The starting design is a 68-residue minibinder that rests against the damage-inducible protein DinB from Bacteroidota, using its helices and a connecting loop.

Target sequence: MKDQGFFIDYHVWANKKVLQQLQDLTAEDWNKQLGGSFPTMKALYQHIIEAEYRWLQRWKGVPFAEIPAEMVVDGYASLQTLWLPLMDEQISIAKKRLAADPEEPLHFITGKGLHVTQPFWQTLYQVVNHGTYHRGQVTNMLRMLEKQAVGTDIFLFFRENS

Starting binder: MLSPRQRLQNLIMDGASAEAVARFAREHTSAEDRAAARRKLRRILDSEEDDDWSASSVRRFREILARL

Structure prediction before any mutation:
């Protein structure tokens, strides 16, 4: 029986692979107006890291948390500094909750103030799915900046970790 | 060569303060441009993607909507 912990392992693996591709982006690249729902790479990653932070707090038993004022993405260095510690906690906490009870109800408050209760495993799936969705947008932005993008299909993860 | 409409929407999505957005809207956009921005904000605020946005972002979007 496969351990469900592979979901968070995949999520972090995929995010780290894309993060490595961002090292060479200049300040101009981060702020270039590229169109779409998020006009710039900076705006997209600000959205991503805020979602990552909020879900981590919920997994830690904090149903609502404001985004820390210092959590501001203005380039690769700030993103890496803010995000790598969150990824470490994501793996630890997700695996701890899966080992205890994947069906344990998680209570949280949405950005719009709605009170929600869902089993933990569904929130894990949401985190992984949200990350996958936005990595697609990041990949498209990298191509628009004439940069190489890396593949992060989950099949590749399974092949590398089998 | 971005239109005032696109520039307004980009300011909103780039995280500009509600004050900065309102100032740009007053100085550089038509009523039709502001209506388009209001429609975009309503789609975001009414969206089932509620959990994609932090509470501070939601408050900012609501404040912008009220000022446009």
């Amino acid at each position: 029986m496969k351990d469900q912990g592979f979901f968070i392992d995949y999520h972090v693996w995929a995010n780290k692979k894309v993060l490595q591709q961002l090292q060479d982006l200049t300040a101009e690249d981060w702020n270039k107006q590229l169109g779409g729902s998020f006009p710039t790479m900076k705006a997209l990653y600000q959205h991503i890291i805020e979602a990552e932070y909020r879900w981590l707090q919920r997994w830690k038993g904090v149903p609502f948390a404001e985004i820390p004022a210092e959590m501001v993405v203005d380039g690769y260095a700030s993103l890496q500094t803010l995000w790598l510690p969150l990824m470490d906690e994501q793996i630890s906490i997700a695996k701890k909750r899966l080992a205890a009870d994947p069906e344990e109800p998680l209570h949280f408050i949405t950005g719009k103030g709605l009170h929600v209760t869902q089993p933990f495993w569904q929130t894990l799936y949401q985190v992984v799915n949200h990350g996958t969705y936005h990595r697609g947008q990041v990949t498209n932005m990298l191509r628009m900046l004439e940069k190489q993008a890396v593949g992060t299909d989950i099949f590749l993860f399974f092949r590398e970790n089998s | 060569m971005l239109s005032p409409r696109q520039r307004l929407q980009n300011l909103i999505m780039d995280g500009a303060s509600a004050e900065a957005v309102a100032r740009f809207a007053r100085e550089h956009t038509s009523a039709e441009d502001r209506a388009a921005a209001r429609r975009k904000l309503r789609r975001i605020l009414d969206s089932e993607e509620d959990d994609d946005w932090s509470a501070s972002s939601v408050r900012r979007f609501r404040e912008i909507l009220a000022r446009l």

On the binder's first helix, N10, M13 and D14 meet a target loop carrying Q33, P39 and T40. Binder I44, L45 and S47 make backbone hydrogen bonds to target K112. Further along, binder W53 leans on target F38 and H47, and helix 4 lies against target F64, E66, G111 and K112.

All structures and binding effects here are computed, not measured. Each candidate is built on the incumbent, the best design so far, and every substitution is in the binder.

Problem: Might the I44Y, D51M candidate be expected to bind more poorly?

Solution: Yes, far poorer binding is expected. I44, in helix 3, bonds to target K112 through backbone, while loop residue D51 has no steady partner. The candidate cannot be placed reliably, so the cause stays open.

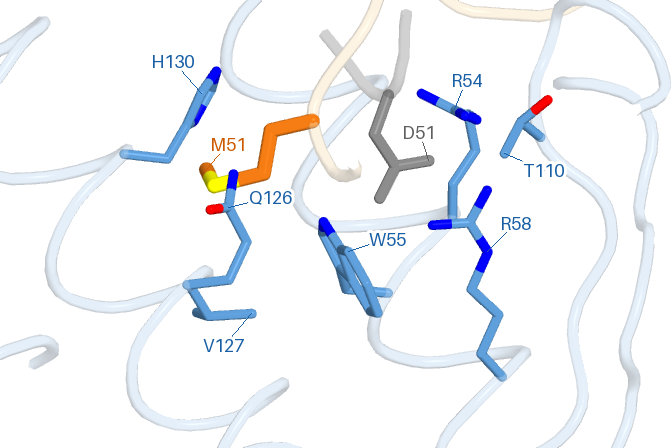
D51M, overlaid on the earlier pose near target R54, R58 and T110, with the old side chain gray, the new one orange and target residues blue. Only one of the repeated predictions is pictured each time, with dashes for its possible hydrogen bonds; the text goes by what most predictions agree on, which may be fewer bonds.

Problem: True or false: D50N with S56N would boost affinity.

Solution: False; predicted affinity falls sharply. Loop residue D50 has no lasting target contact, and S56 in helix 4 only grazes target E66 and I67. These contacts do not explain why the pose becomes uncertain.

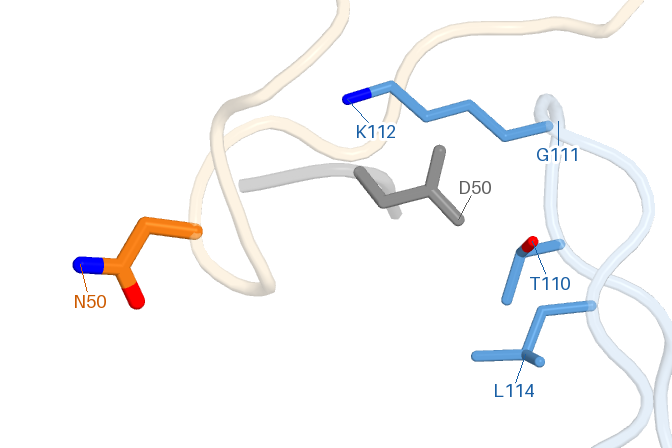
D50N, overlaid on the earlier pose near target T110, K112 and L114.

Problem: Does D14H with D51N help or harm binding?

Solution: It harms predicted binding badly, leaving no dependable pose. D14 hydrogen-bonds to target Q33 and T40, which a bulkier histidine may not manage, though D51N could also contribute.

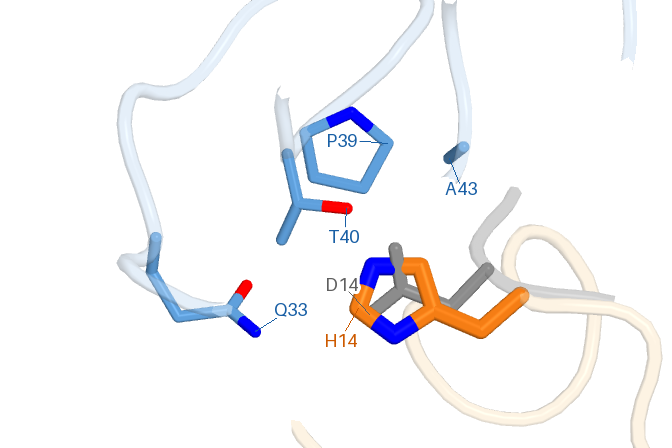
D14H beside target Q33, P39 and T40.

Problem: Does the Q9R, V58I candidate bind less well than the incumbent?

Solution: No, it is predicted to bind better. In helix 1, Q9 has no steady partner, whereas the longer arginine hydrogen-bonds to the backbone of target G36. In helix 4, I58 keeps valine's contact with target K112, though not G111. Binder D51 also gains contact with target T110 and a hydrogen bond to the G111 backbone. Neither substitution can take sole credit, and both carry forward.

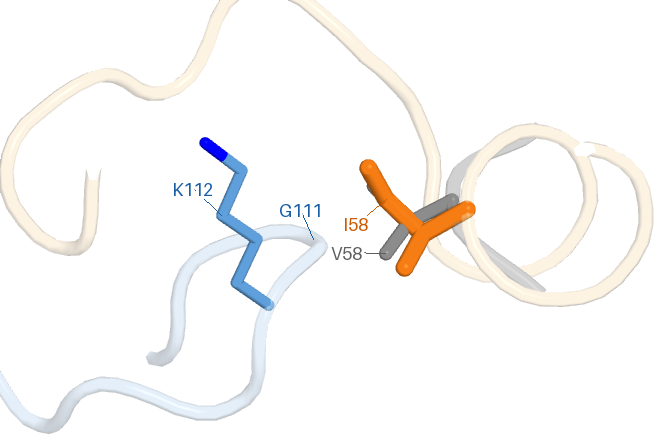
V58I beside target G111 and K112.

Problem: Characterise the binding outcome of E48G with S57R.

Solution: Predicted binding is greatly impaired. G48 gives up light contact with target K112 and L114, while R57 gains a salt bridge to target E50. The incumbent's salt bridges to target R54 and R58 pass from binder D51 to D52, suggesting a costly loop rearrangement.

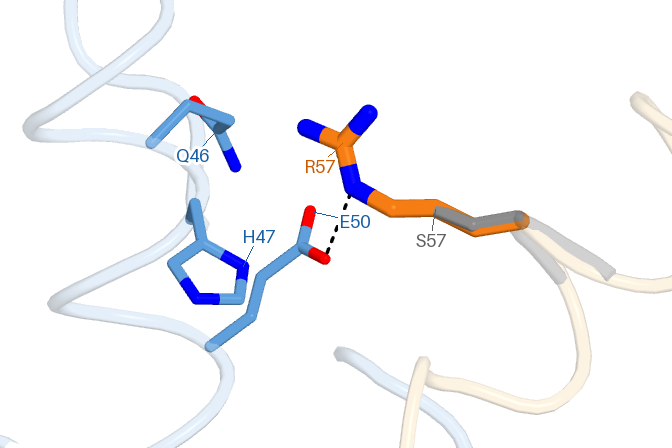
S57R near target Q46, H47 and E50.

Problem: Might E48F with R59L be expected to weaken binding?

Solution: Yes, weaker binding is expected. F48 only brushes target K112 and L114, as the glutamate does. Uncharged L59 loses helix 4's salt bridge to target E66, a plausible cost.

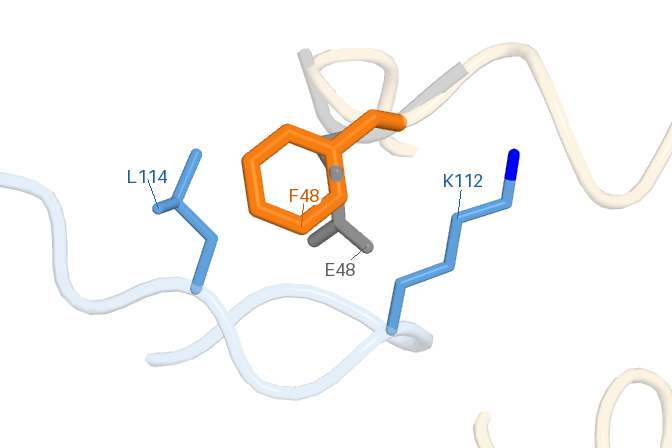
E48F near target K112 and L114.

Problem: True or false: N10Q with D14W would raise affinity.

Solution: False; computed affinity drops steeply, and the placement is uncertain. N10 and D14 both hydrogen-bond to target Q33 and lie against P39, where larger side chains may not fit.

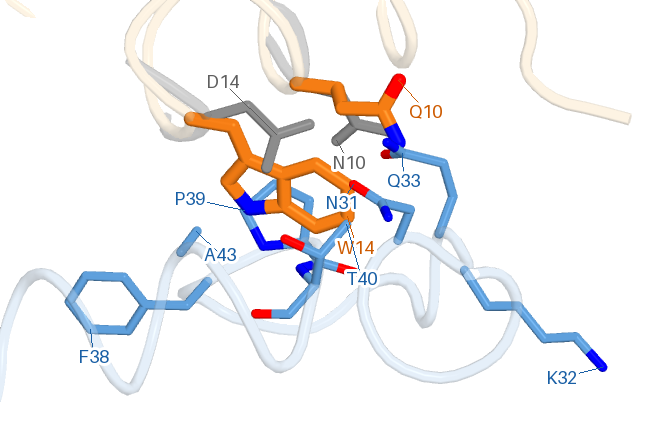
D14W and N10Q, overlaid on the earlier pose near target Q33, P39 and T40.

Problem: Say plainly whether L45F with I58V helps or harms binding.

Solution: It does great harm in the prediction. L45 in helix 3 skims target K112, and I58 rests against it. With no trustworthy pose, the effects of enlarging one and shrinking the other cannot be separated.

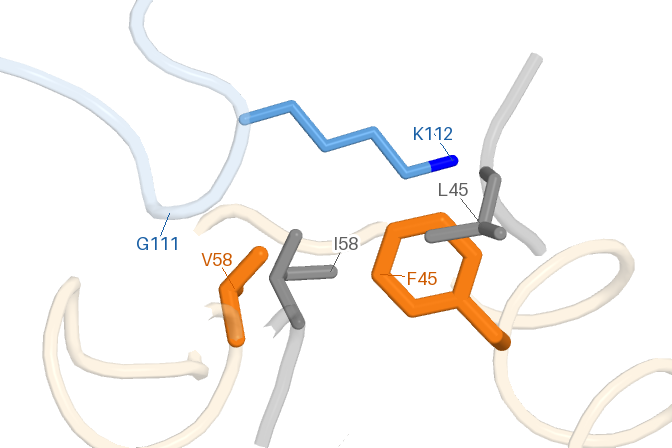
I58V and L45F near target G111 and K112.

Problem: Does the N10I, D14L candidate bind less well than the incumbent?

Solution: Yes, it is predicted to bind far less well, with no clear placement. Hydrocarbon side chains cannot reproduce the hydrogen bonds to target Q33 and T40, which probably matters.

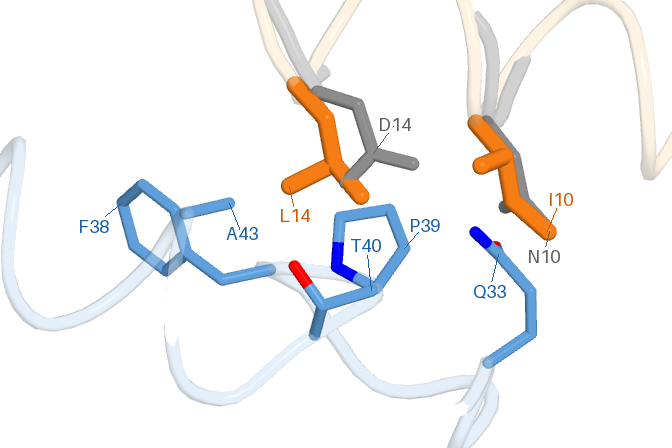
D14L and N10I, overlaid on the earlier pose near target Q33, P39 and T40.

Problem: Describe the binding outcome of R9K with R62E.

Solution: Modelled binding is impaired. K9 loses the hydrogen bond to target G36, and E62 in helix 4 loses a faint contact with target K112. Lysine keeps the charge, so arginine's reach and hydrogen-bonding geometry may be what count.

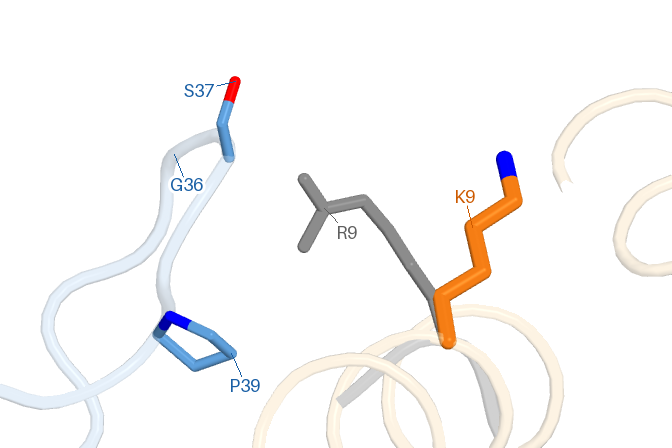
R9K near target G36, S37 and P39.

Problem: Should we expect poorer binding from D14K with D52H?

Solution: Yes, much poorer binding is expected, and the pose is unresolved. D14K puts a long, positive side chain where a short acid bonds to target Q33 and T40. D52H may also disturb the loop's backbone hydrogen bond with target H47.

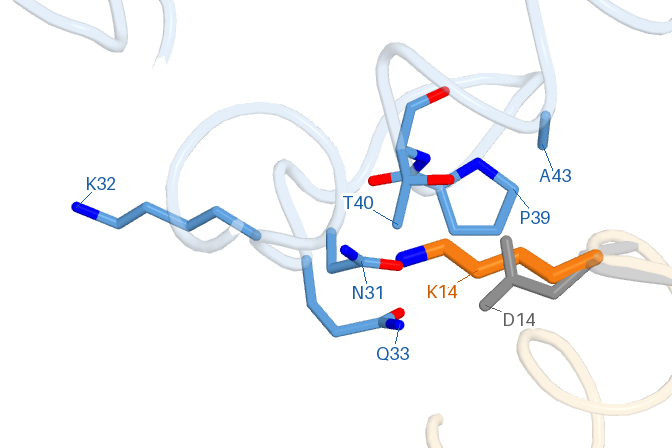
D14K, overlaid on the earlier pose near target Q33, P39 and T40.

Problem: True or false: I44P with R59K would increase affinity.

Solution: False; predicted affinity plunges, and no reliable pose emerges. Proline may distort helix 3 where its backbone bonds to target K112, and lysine may reach target E66 less readily than arginine.

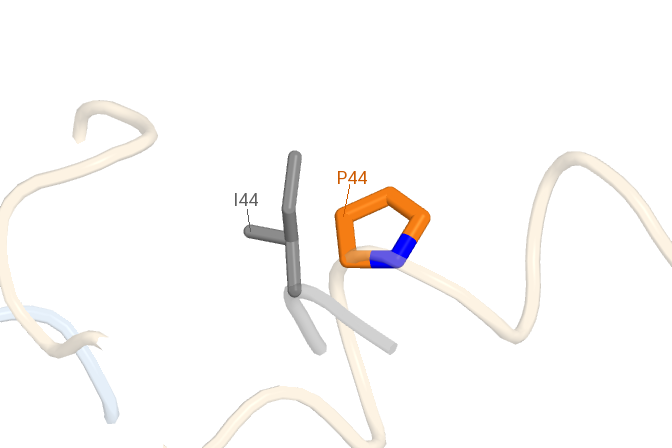
I44P, with no target residue close enough to draw.

Problem: Does S47Q with R59Y help or harm binding?

Solution: It severely harms computed binding. Q47 still touches target K112 but loses the backbone hydrogen bond, and Y59 drops the salt bridge to target E66. Binder D51 trades its salt bridges with target R54 and R58 for hydrogen bonds to H47 and H130, apparently a poor exchange.

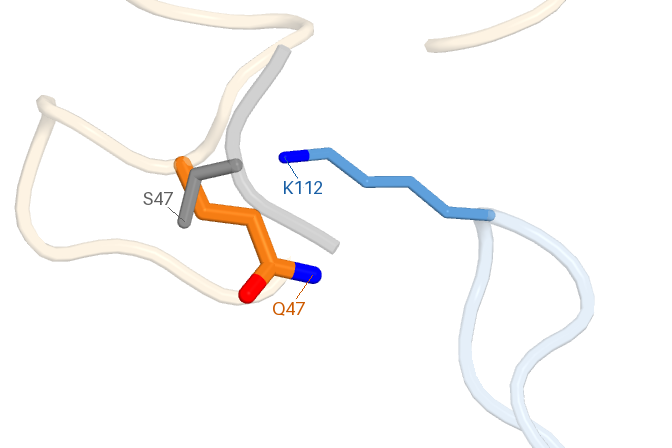
S47Q beside target K112.

Problem: Does the S47Q, I58H candidate bind less well than the incumbent?

Solution: Yes, far less well by prediction, and its position is uncertain. Both original residues contact target K112, so a longer side chain in the loop and a polar ring in helix 4 may disrupt the same site.

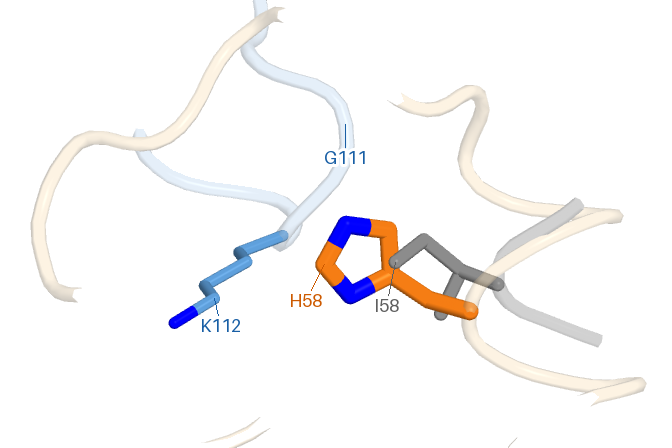
I58H near target G111 and K112.

Problem: Characterise the effect of R9N with I58V on binding.

Solution: Predicted binding is heavily impaired. The short N9 merely grazes target G36 and P39, without arginine's hydrogen bond, while V58 contacts target G111 and K112. Binder D14 loses contact with target P39, and binder D52 replaces D51 at target R54, so the damage may extend beyond the substituted sites.

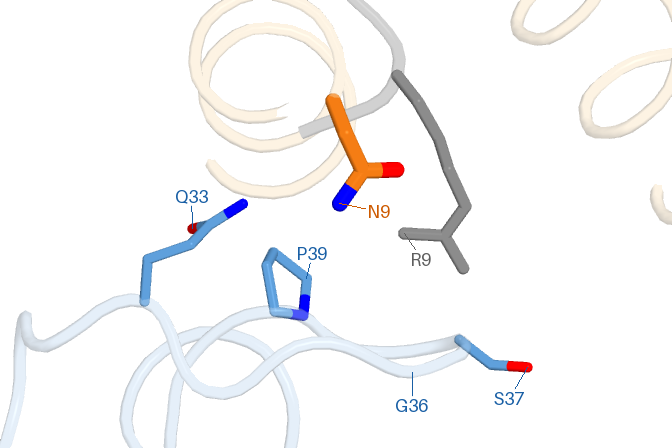
R9N near target G36, S37 and P39.

Problem: Might the S30D, E49D candidate be expected to bind more poorly?

Solution: No, it is expected to bind better. E49 only brushes target L114, but the shorter D49 hydrogen-bonds to target T110 and nestles against T110 and K112. Binder S54 also gains contact with target R54. Loop position 30 has no steady partner before or after, making E49D the likelier contributor, though it is not tested alone. Both substitutions join the incumbent.

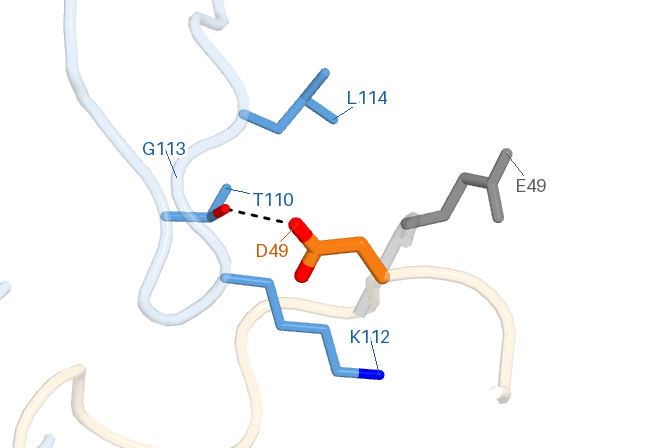
E49D beside target T110, K112 and L114.

Problem: True or false: D49E with S56K would boost affinity.

Solution: False; modelled affinity goes down. K56 gains a salt bridge to target E50, but E49 loses the contacts with target T110 and K112, and binder D51 loses its hydrogen bond to target G111. This supports the idea that the shorter acid fits position 49 better.

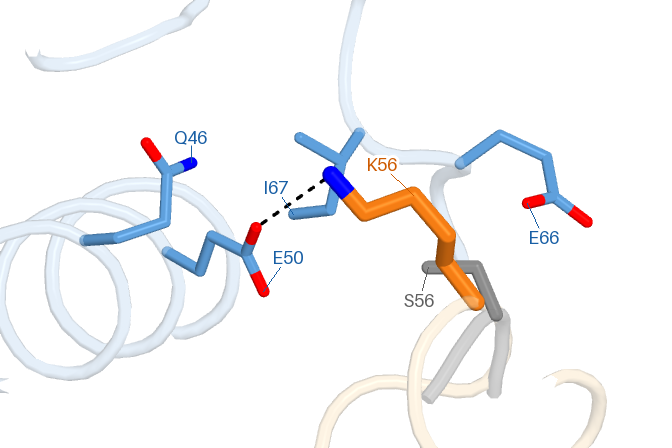
S56K near target E50, E66 and I67.

Problem: Tell me plainly whether S47N with E48N helps or harms binding.

Solution: It greatly harms predicted binding. In the incumbent, S47 bonds to target K112 through both backbone and side chain, while E48 touches it lightly. Asparagine may spoil serine's fit, but the pose is too uncertain to tell.

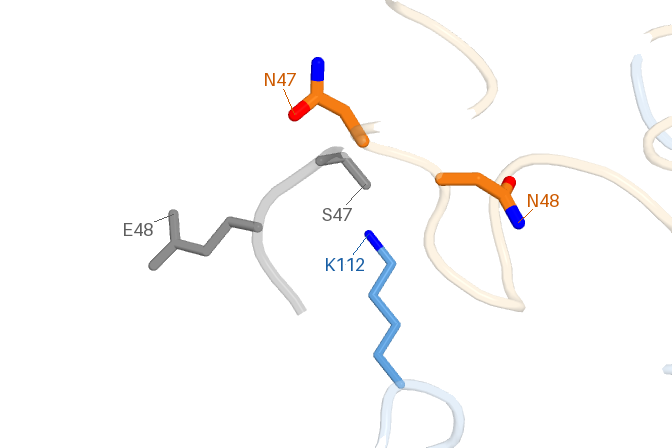
S47N and E48N near target K112.

The best design overall carries Q9R, S30D, E49D and V58I. It is predicted to bind far better than the start, with a confidently modelled interface.

Final binder: MLSPRQRLRNLIMDGASAEAVARFAREHTDAEDRAAARRKLRRILDSEDDDDWSASSIRRFREILARL

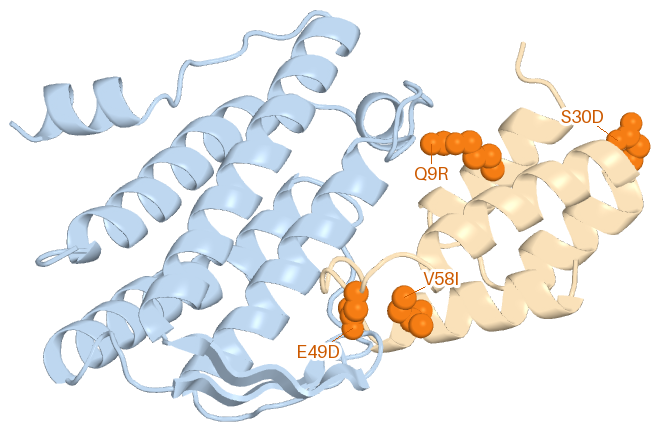
The final complex, with the target pale blue, the binder pale orange and side chains that differ from the start as orange spheres.

So what does DinB want from a binder? Along helix 1, the predictions favor arginine at 9 to reach the backbone of target G36, and short polar side chains, N10 and D14, to hydrogen-bond with the target's Q33 to T40 loop. Around target K112, they favor intact backbone bonds from binder positions 44, 45 and 47, a small serine at 47 and a hydrophobic isoleucine at 58.

In the binder's loop, the favored design sets a short acid, D49, against target T110, another acid, D51, against target R54 and R58, and aromatic W53 against target F38. On helix 4, R59 supplies a positive partner for target E66.

Because substitutions come in pairs, these preferences are inferences. Still, the predictions argue against bulky, greasy or positive residues at 14, proline at 44 and replacing arginine at 9 or 59. They also discourage chasing a salt bridge to target E50 at the expense of the loop's existing contacts.